The target is a bacterial type II toxin-antitoxin system RelE/ParE family toxin.

Target sequence: MAYDVILAPAAVQQFKALKAHVRAAVRDALETHLRQQPTRVSKSRIKRLRGLAQPEYRLRVEDIRVFYDVAEDTVDVLAIVTKAHAEQWLQEKGVADAESGLGEGER

Starting minibinder: QKEYEQFPSKKEDEFLNKNYDKISKKFKKTKTYKEVEKKYKKEGVEFYGEMSESEEGGKFVNKQLDKYRKKQ

The two are predicted to dock like this:
Amino acid sequence: MAYDVILAPAAVQQFKALKAHVRAAVRDALETHLRQQPTRVSKSRIKRLRGLAQPEYRLRVEDIRVFYDVAEDTVDVLAIVTKAHAEQWLQEKGVADAESGLGEGER
Amino acid sequence: QKEYEQFPSKKEDEFLNKNYDKISKKFKKTKTYKEVEKKYKKEGVEFYGEMSESEEGGKFVNKQLDKYRKKQ
């Protein structure tokens, strides 16, 4: 089933700040990958972020990193940031799951 | 997505595409930009001067787009 891809207010602002070709590539990737198979981990596109309760996943689009959570019918996009700033964003906004014991754990 | 327009309209997208460099140049003249530049240099984070690299840049673009909408 297809997912509704929903951008948080911060992600909407970040999307609008992208250059034309990057903005188009990100929009296409959201439609192509997140609407259809947001949990299908791949080598080059989608990564499960183990150890975090939020965000659960990262999508790679060129130099852009899209951080998101997946619910039953929706993909909640939390941030659209550059590769250079992805680690900083995760450090500031990421929620570790070790406290809750709900993480991916040993896999 | 009811509260938020996720994607720019076609006209808004064209505005952003046509004016990206002008908006970027205007942002680079602000105190806010200088503060972001100093912060990233202090933290050792690469900063190429793109508006997409900071929250402040994103807010600046959104403000320019809001001004455009009001004049239509």

All structures and binding outcomes here come from computation, not from experiments.

Round 1 makes Asp13Val in the binder's first helix and Val45Lys in a loop, and computed binding goes up. Position 13 gives up its salt bridge to target Arg23. Lys45 still rests against target His85 and also reaches Gln88 with a hydrogen bond, so a longer, polar side chain may suit that spot. Both mutations carry forward into the parent, the best design so far.

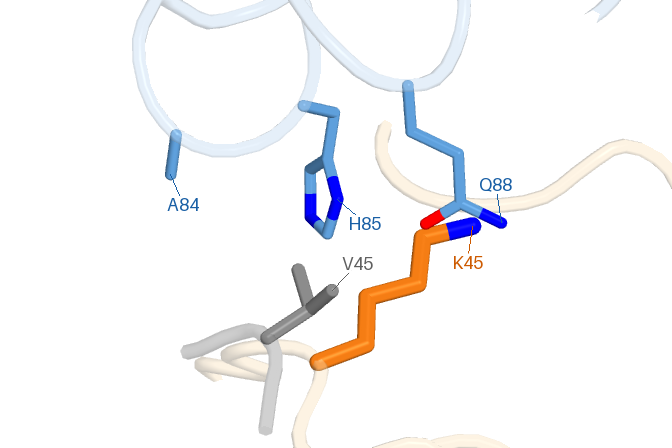
Val45Lys near target Ala84, His85 and Gln88, with the old side chain gray, the new one orange and target residues blue. These views use one predicted model apiece and draw its polar contacts as dashes; the text follows the consensus of the predictions, so the two can differ.

Round 2 adds Phe7Ile in the N-terminal loop and Asn62Glu in helix 3, giving a better predicted binder. The smaller Ile7 keeps hydrophobic contact with target Val5, Phe15 and Leu30 but lets go of Leu7 and Arg27. Position 62 trades hydrogen bonds to target Gln13 and Lys16 for packing against both and a salt bridge to Lys16. Either mutation could be responsible, and both join the parent.

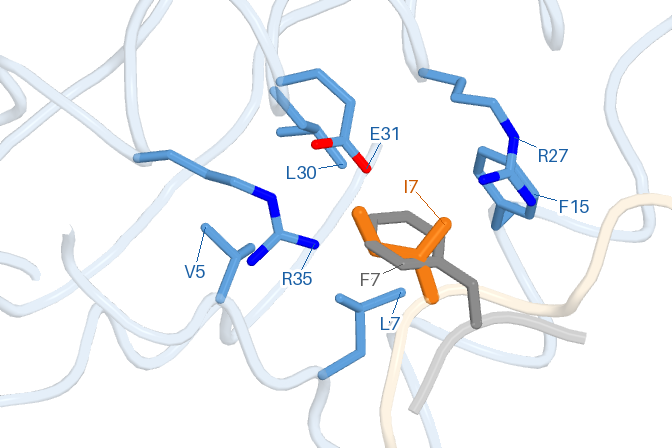
Phe7Ile among target Val5, Leu7, Phe15, Arg27 and Leu30.

With the loop mutations Pro8Asp and Glu53Gln, round 3 is predicted to bind much more weakly. In the parent, Pro8 lies against target Phe15 and its backbone hydrogen-bonds to target Arg27, while Glu53 meets target His85. The variant cannot be placed reliably, so its contacts are unknown, but a charge may be a poor substitute for a rigid, nonpolar ring.

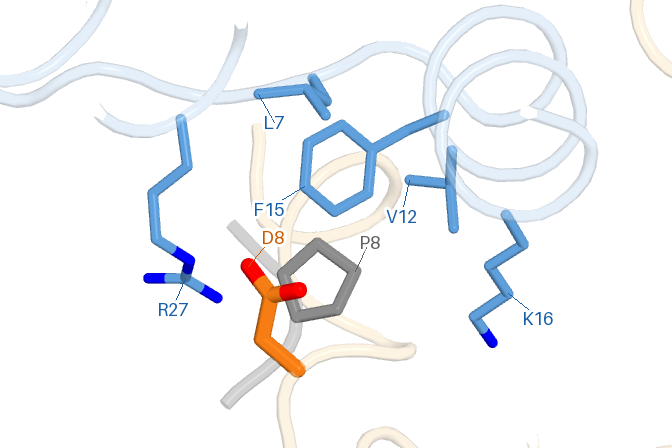
Pro8Asp overlaid on the parent's pose, near target Phe15 and Arg27.

Round 4 pairs Ser52Gly, in a loop, with Glu62Lys, and computed binding goes down sharply. Glycine loses most of serine's contact with target Ala17 and Leu18. Lys62 removes the salt bridge to target Lys16 and may repel it instead.

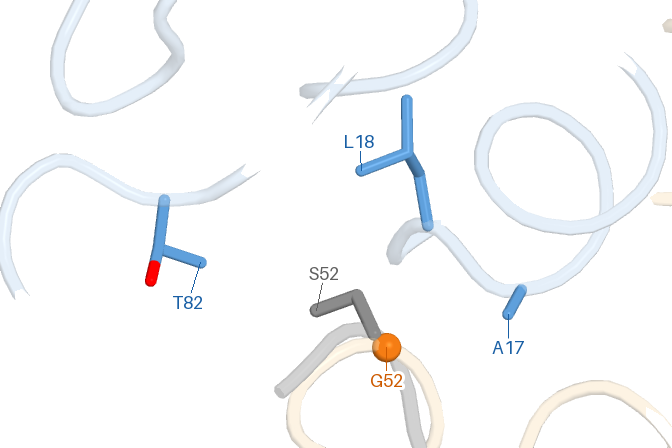
Ser52Gly beside target Ala17 and Leu18.

Round 5 tries Glu53His with Arg69Lys in helix 3 and is a far poorer predicted binder. His53 still touches target His85, and position 69 no longer holds a like charge near target Lys16. Binder Tyr20 stops packing against target Ala17, but the contacts hardly explain so large a drop.

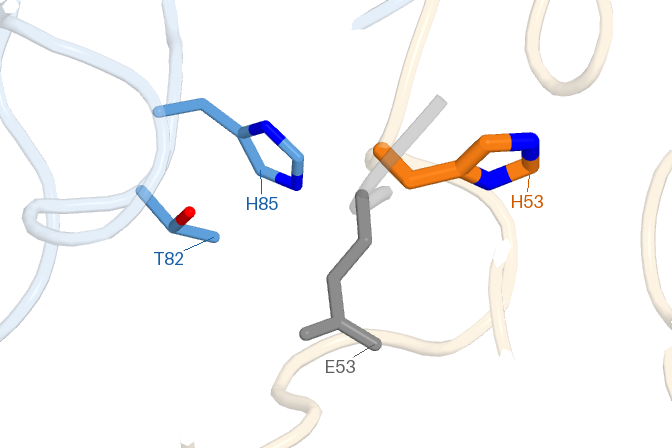
Glu53His near target Thr82 and His85.

In round 6, the loop mutations Tyr4Thr and Met51Val send computed binding far down. Tyr4 spans target Ile6, Leu7, Ala8 and Asp76, whereas threonine reaches only Ile6. Val51 settles against target Ala17, which apparently cannot make up for the missing ring.

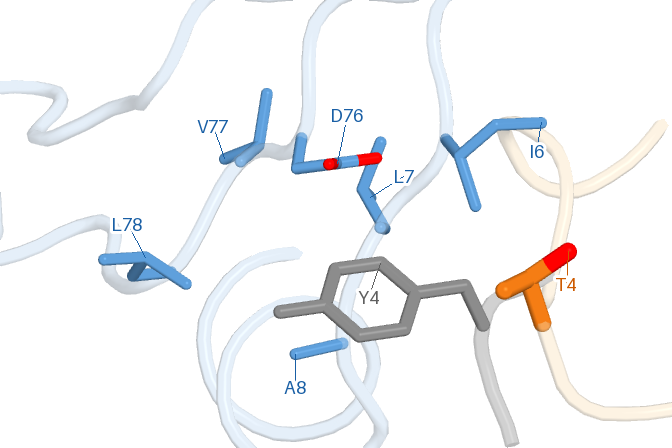
Tyr4Thr beside target Ile6, Leu7, Ala8 and Asp76.

Round 7 combines Lys10Glu in helix 1 with Glu62Trp and is predicted to bind far more weakly. Position 10 only grazes target Arg27 with either charge. Trp62 stays against target Gln13 but loses the packing and salt bridge with Lys16, making it the likelier cause.

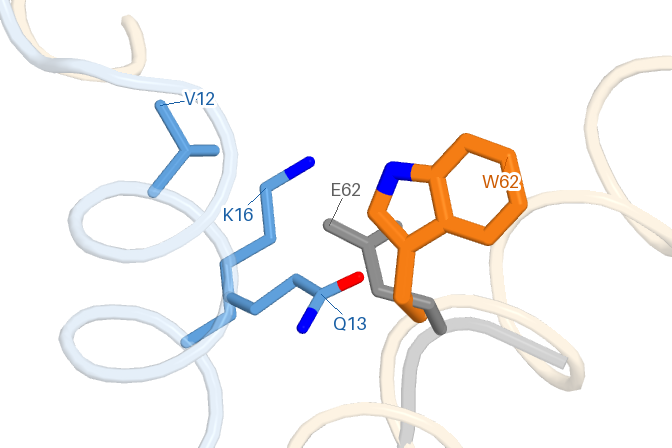
Glu62Trp near target Val12, Gln13 and Lys16.

Round 8 brings the loop mutations Glu46Lys and Glu53Asp, and the design is predicted to bind more tightly. Glu46 hardly reaches target His85, whereas Lys46 hydrogen-bonds to it through the backbone and leans on target Ala84. The shorter Asp53 draws back from target His85. Elsewhere, binder Lys45 regains packing against target Gln88, and Glu62 adds a hydrogen bond to target Gln13. The loop may simply sit better, and both mutations enter the parent.

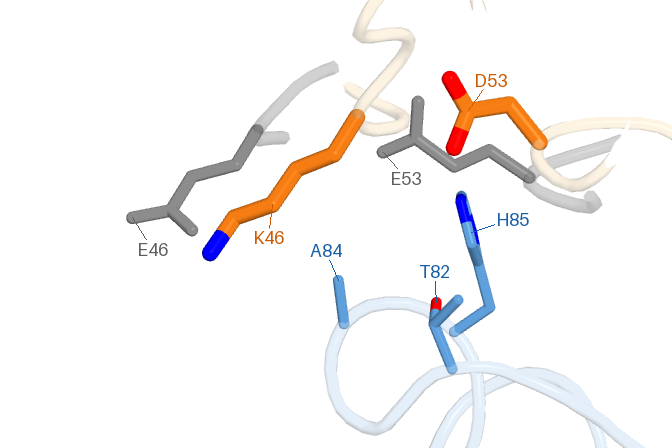
Glu46Lys and Glu53Asp near target Thr82, Ala84 and His85.

Computed binding goes down in round 9, which makes Glu5Met in the N-terminal loop and Lys45Val. Met5 preserves the backbone hydrogen bond with target Leu7 and the contact with Val12. Val45 falls short of target Gln88, which fits round 1 and suggests that reach matters here.

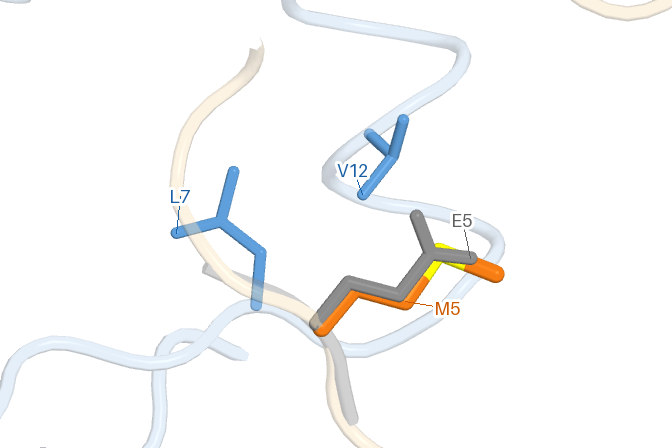
Glu5Met beside target Leu7 and Val12.

Round 10 puts Tyr4Met and Gln6Ile in the N-terminal loop, yielding a much poorer predicted binder. Methionine covers most of tyrosine's patch but misses target Leu78. The nonpolar Ile6 side chain cannot replace glutamine's hydrogen bond to target Asp4. Either loss could matter.

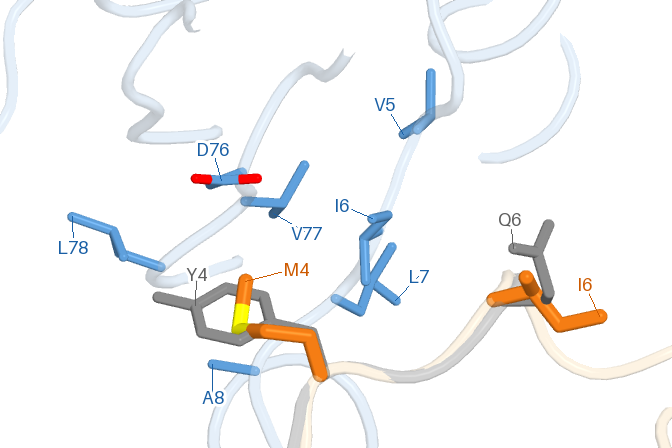
Tyr4Met and Gln6Ile near target Val5, Ile6, Leu7 and Leu78.

Gln6Lys and Glu62Lys make up round 11, which is predicted to bind more weakly. Lysine might seem a natural partner for target Asp4, yet Lys6 loses the hydrogen bond and forms no salt bridge. Lys62 still touches target Gln13 but gives up the hydrogen bond to it and the salt bridge to Lys16.

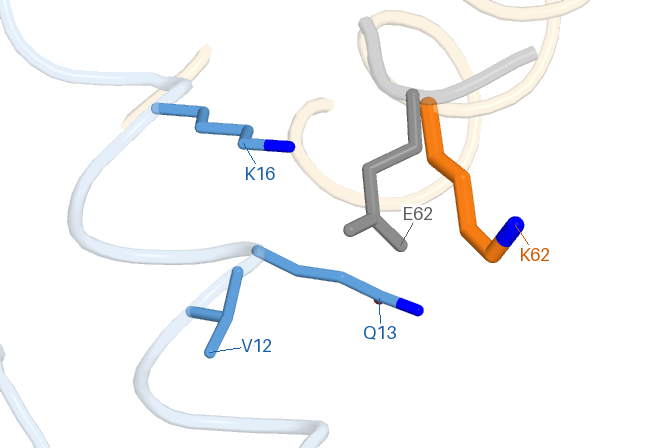
Glu62Lys near target Val12, Gln13 and Lys16.

Round 12 tests Val13Ala with Tyr40Arg in helix 2, and computed binding goes down steeply. Alanine seems too small to keep valine's contact with target Arg23. Position 40 stays at the fringe, although nearby Lys45 and Lys46 lose their packing against target Gln88 and hydrogen bond to His85, respectively.

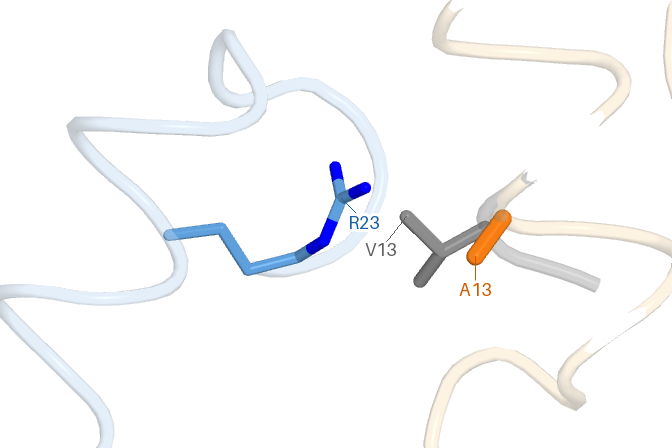
Val13Ala beside target Arg23, with the parent overlaid on the new pose.

Round 13, Gln6Asn plus Val61Tyr in helix 3, gives a far poorer predicted binder. Asparagine keeps the amide but loses the bond to target Asp4, perhaps because it is shorter. Tyr61 meets target Lys16 and Ala17 as valine does, but its bulk may be why binder Tyr20 loses hold of that alanine.

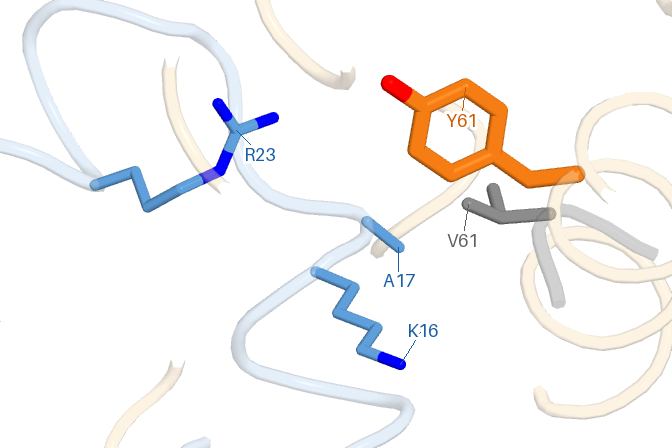
Val61Tyr near target Lys16, Ala17 and Arg23.

Round 14 makes Ile7Met and Val13Asp and is predicted to bind much more weakly. Met7 keeps target Phe15 but swaps Val5 and Leu30 for Leu7 and Arg27. Asp13 forms salt bridges with target Arg23 and Arg27, while binder Gln6 and Glu12 lose their links to target Asp4 and Lys16. New salt bridges evidently do not guarantee a net gain.

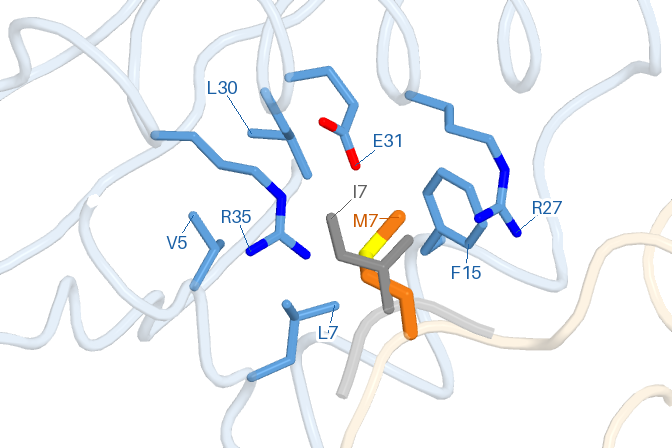
Ile7Met among target Val5, Leu7, Phe15, Arg27 and Leu30.

In round 15, Glu3Val and Gln6Met in the N-terminal loop take computed binding a long way down. Position 3 has only glancing contact with target Leu7 and Pro9 to lose. Met6 is about as long as glutamine but lacks its amide, so the lost bond to target Asp4 is the more plausible cause.

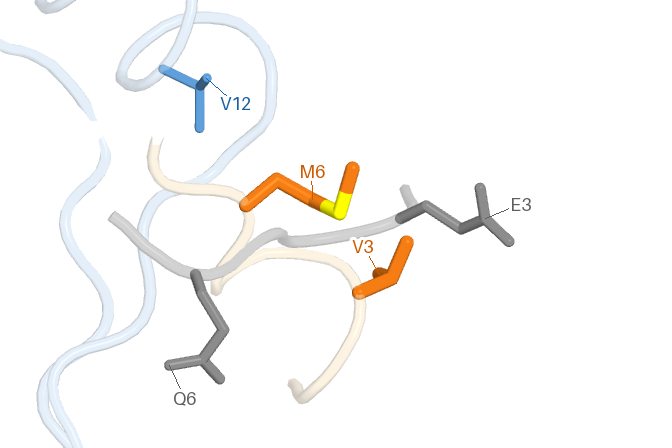
Gln6Met and Glu3Val with target Val12, the parent overlaid on the new pose.

Round 16 introduces Val13Arg and Lys45Arg, and the result is a much poorer predicted binder. Arg13 shifts from target Arg23 to Phe15 and Arg27, where like charges probably repel. Arg45 keeps contact with target Gln88 and hydrogen-bonds to it, though binder Lys46 loses its bond to target His85.

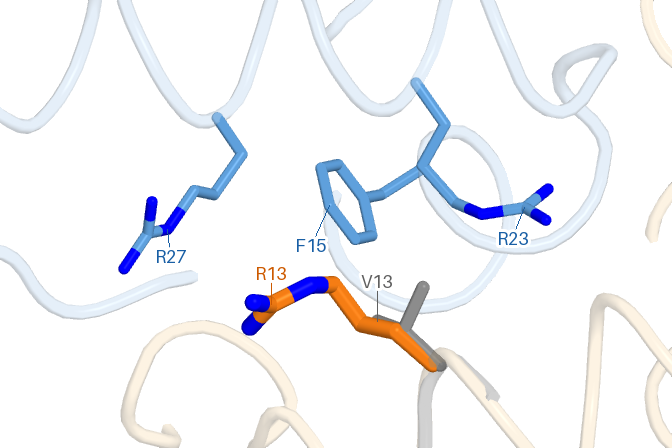
Val13Arg near target Phe15, Arg23 and Arg27.

With Tyr4Leu and Glu5Ile in round 17, computed binding goes down. Leu4 merely brushes target Leu7, leaving the rest of tyrosine's patch. Ile5 retains the backbone hydrogen bond but loses target Val12. Being hydrophobic does not appear to be enough here.

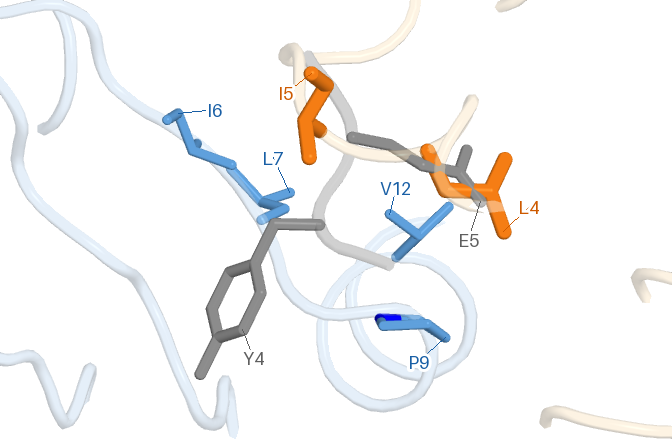
Tyr4Leu and Glu5Ile near target Ile6, Leu7, Pro9 and Val12, with the parent overlaid on the new pose.

The best design is the one from round 8, carrying Phe7Ile, Asp13Val, Val45Lys, Glu46Lys, Glu53Asp and Asn62Glu. It is predicted to bind far more tightly than the start, with a confidently modelled interface.

Final sequence: QKEYEQIPSKKEVEFLNKNYDKISKKFKKTKTYKEVEKKYKKEGKKFYGEMSDSEEGGKFVEKQLDKYRKKQ

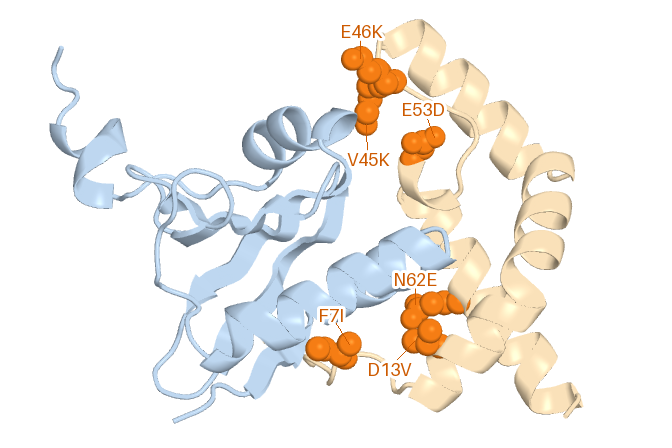
The final complex, with the target pale blue, the binder pale orange and side chains that differ from the start as orange spheres.

Since mutations always come in pairs, single-position preferences are inferences. Along the target's first strand, the predictions favor a binder loop with a broad aromatic Tyr4, backbone pairing from position 5 to target Leu7, and Gln6 reaching target Asp4. A branched Ile7 and a rigid Pro8 cover the hydrophobic patch around target Phe15.

On the target's helices, they favor a compact, nonpolar Val13 against target Arg23 and an acidic Glu62 facing target Lys16. Binder Glu12, Leu16, Asn17, Tyr20 and Glu50 also line this surface, though no round varies them. Around target Ala84, His85 and Gln88, the favored binder has lysines at 45 and 46 and an acid at 53.

The predictions disfavor designs that replace binder Tyr4, Gln6 or Pro8, shrink Val13 or Ser52, enlarge Val61, put a charge at 13, or remove the acid at 53 or 62.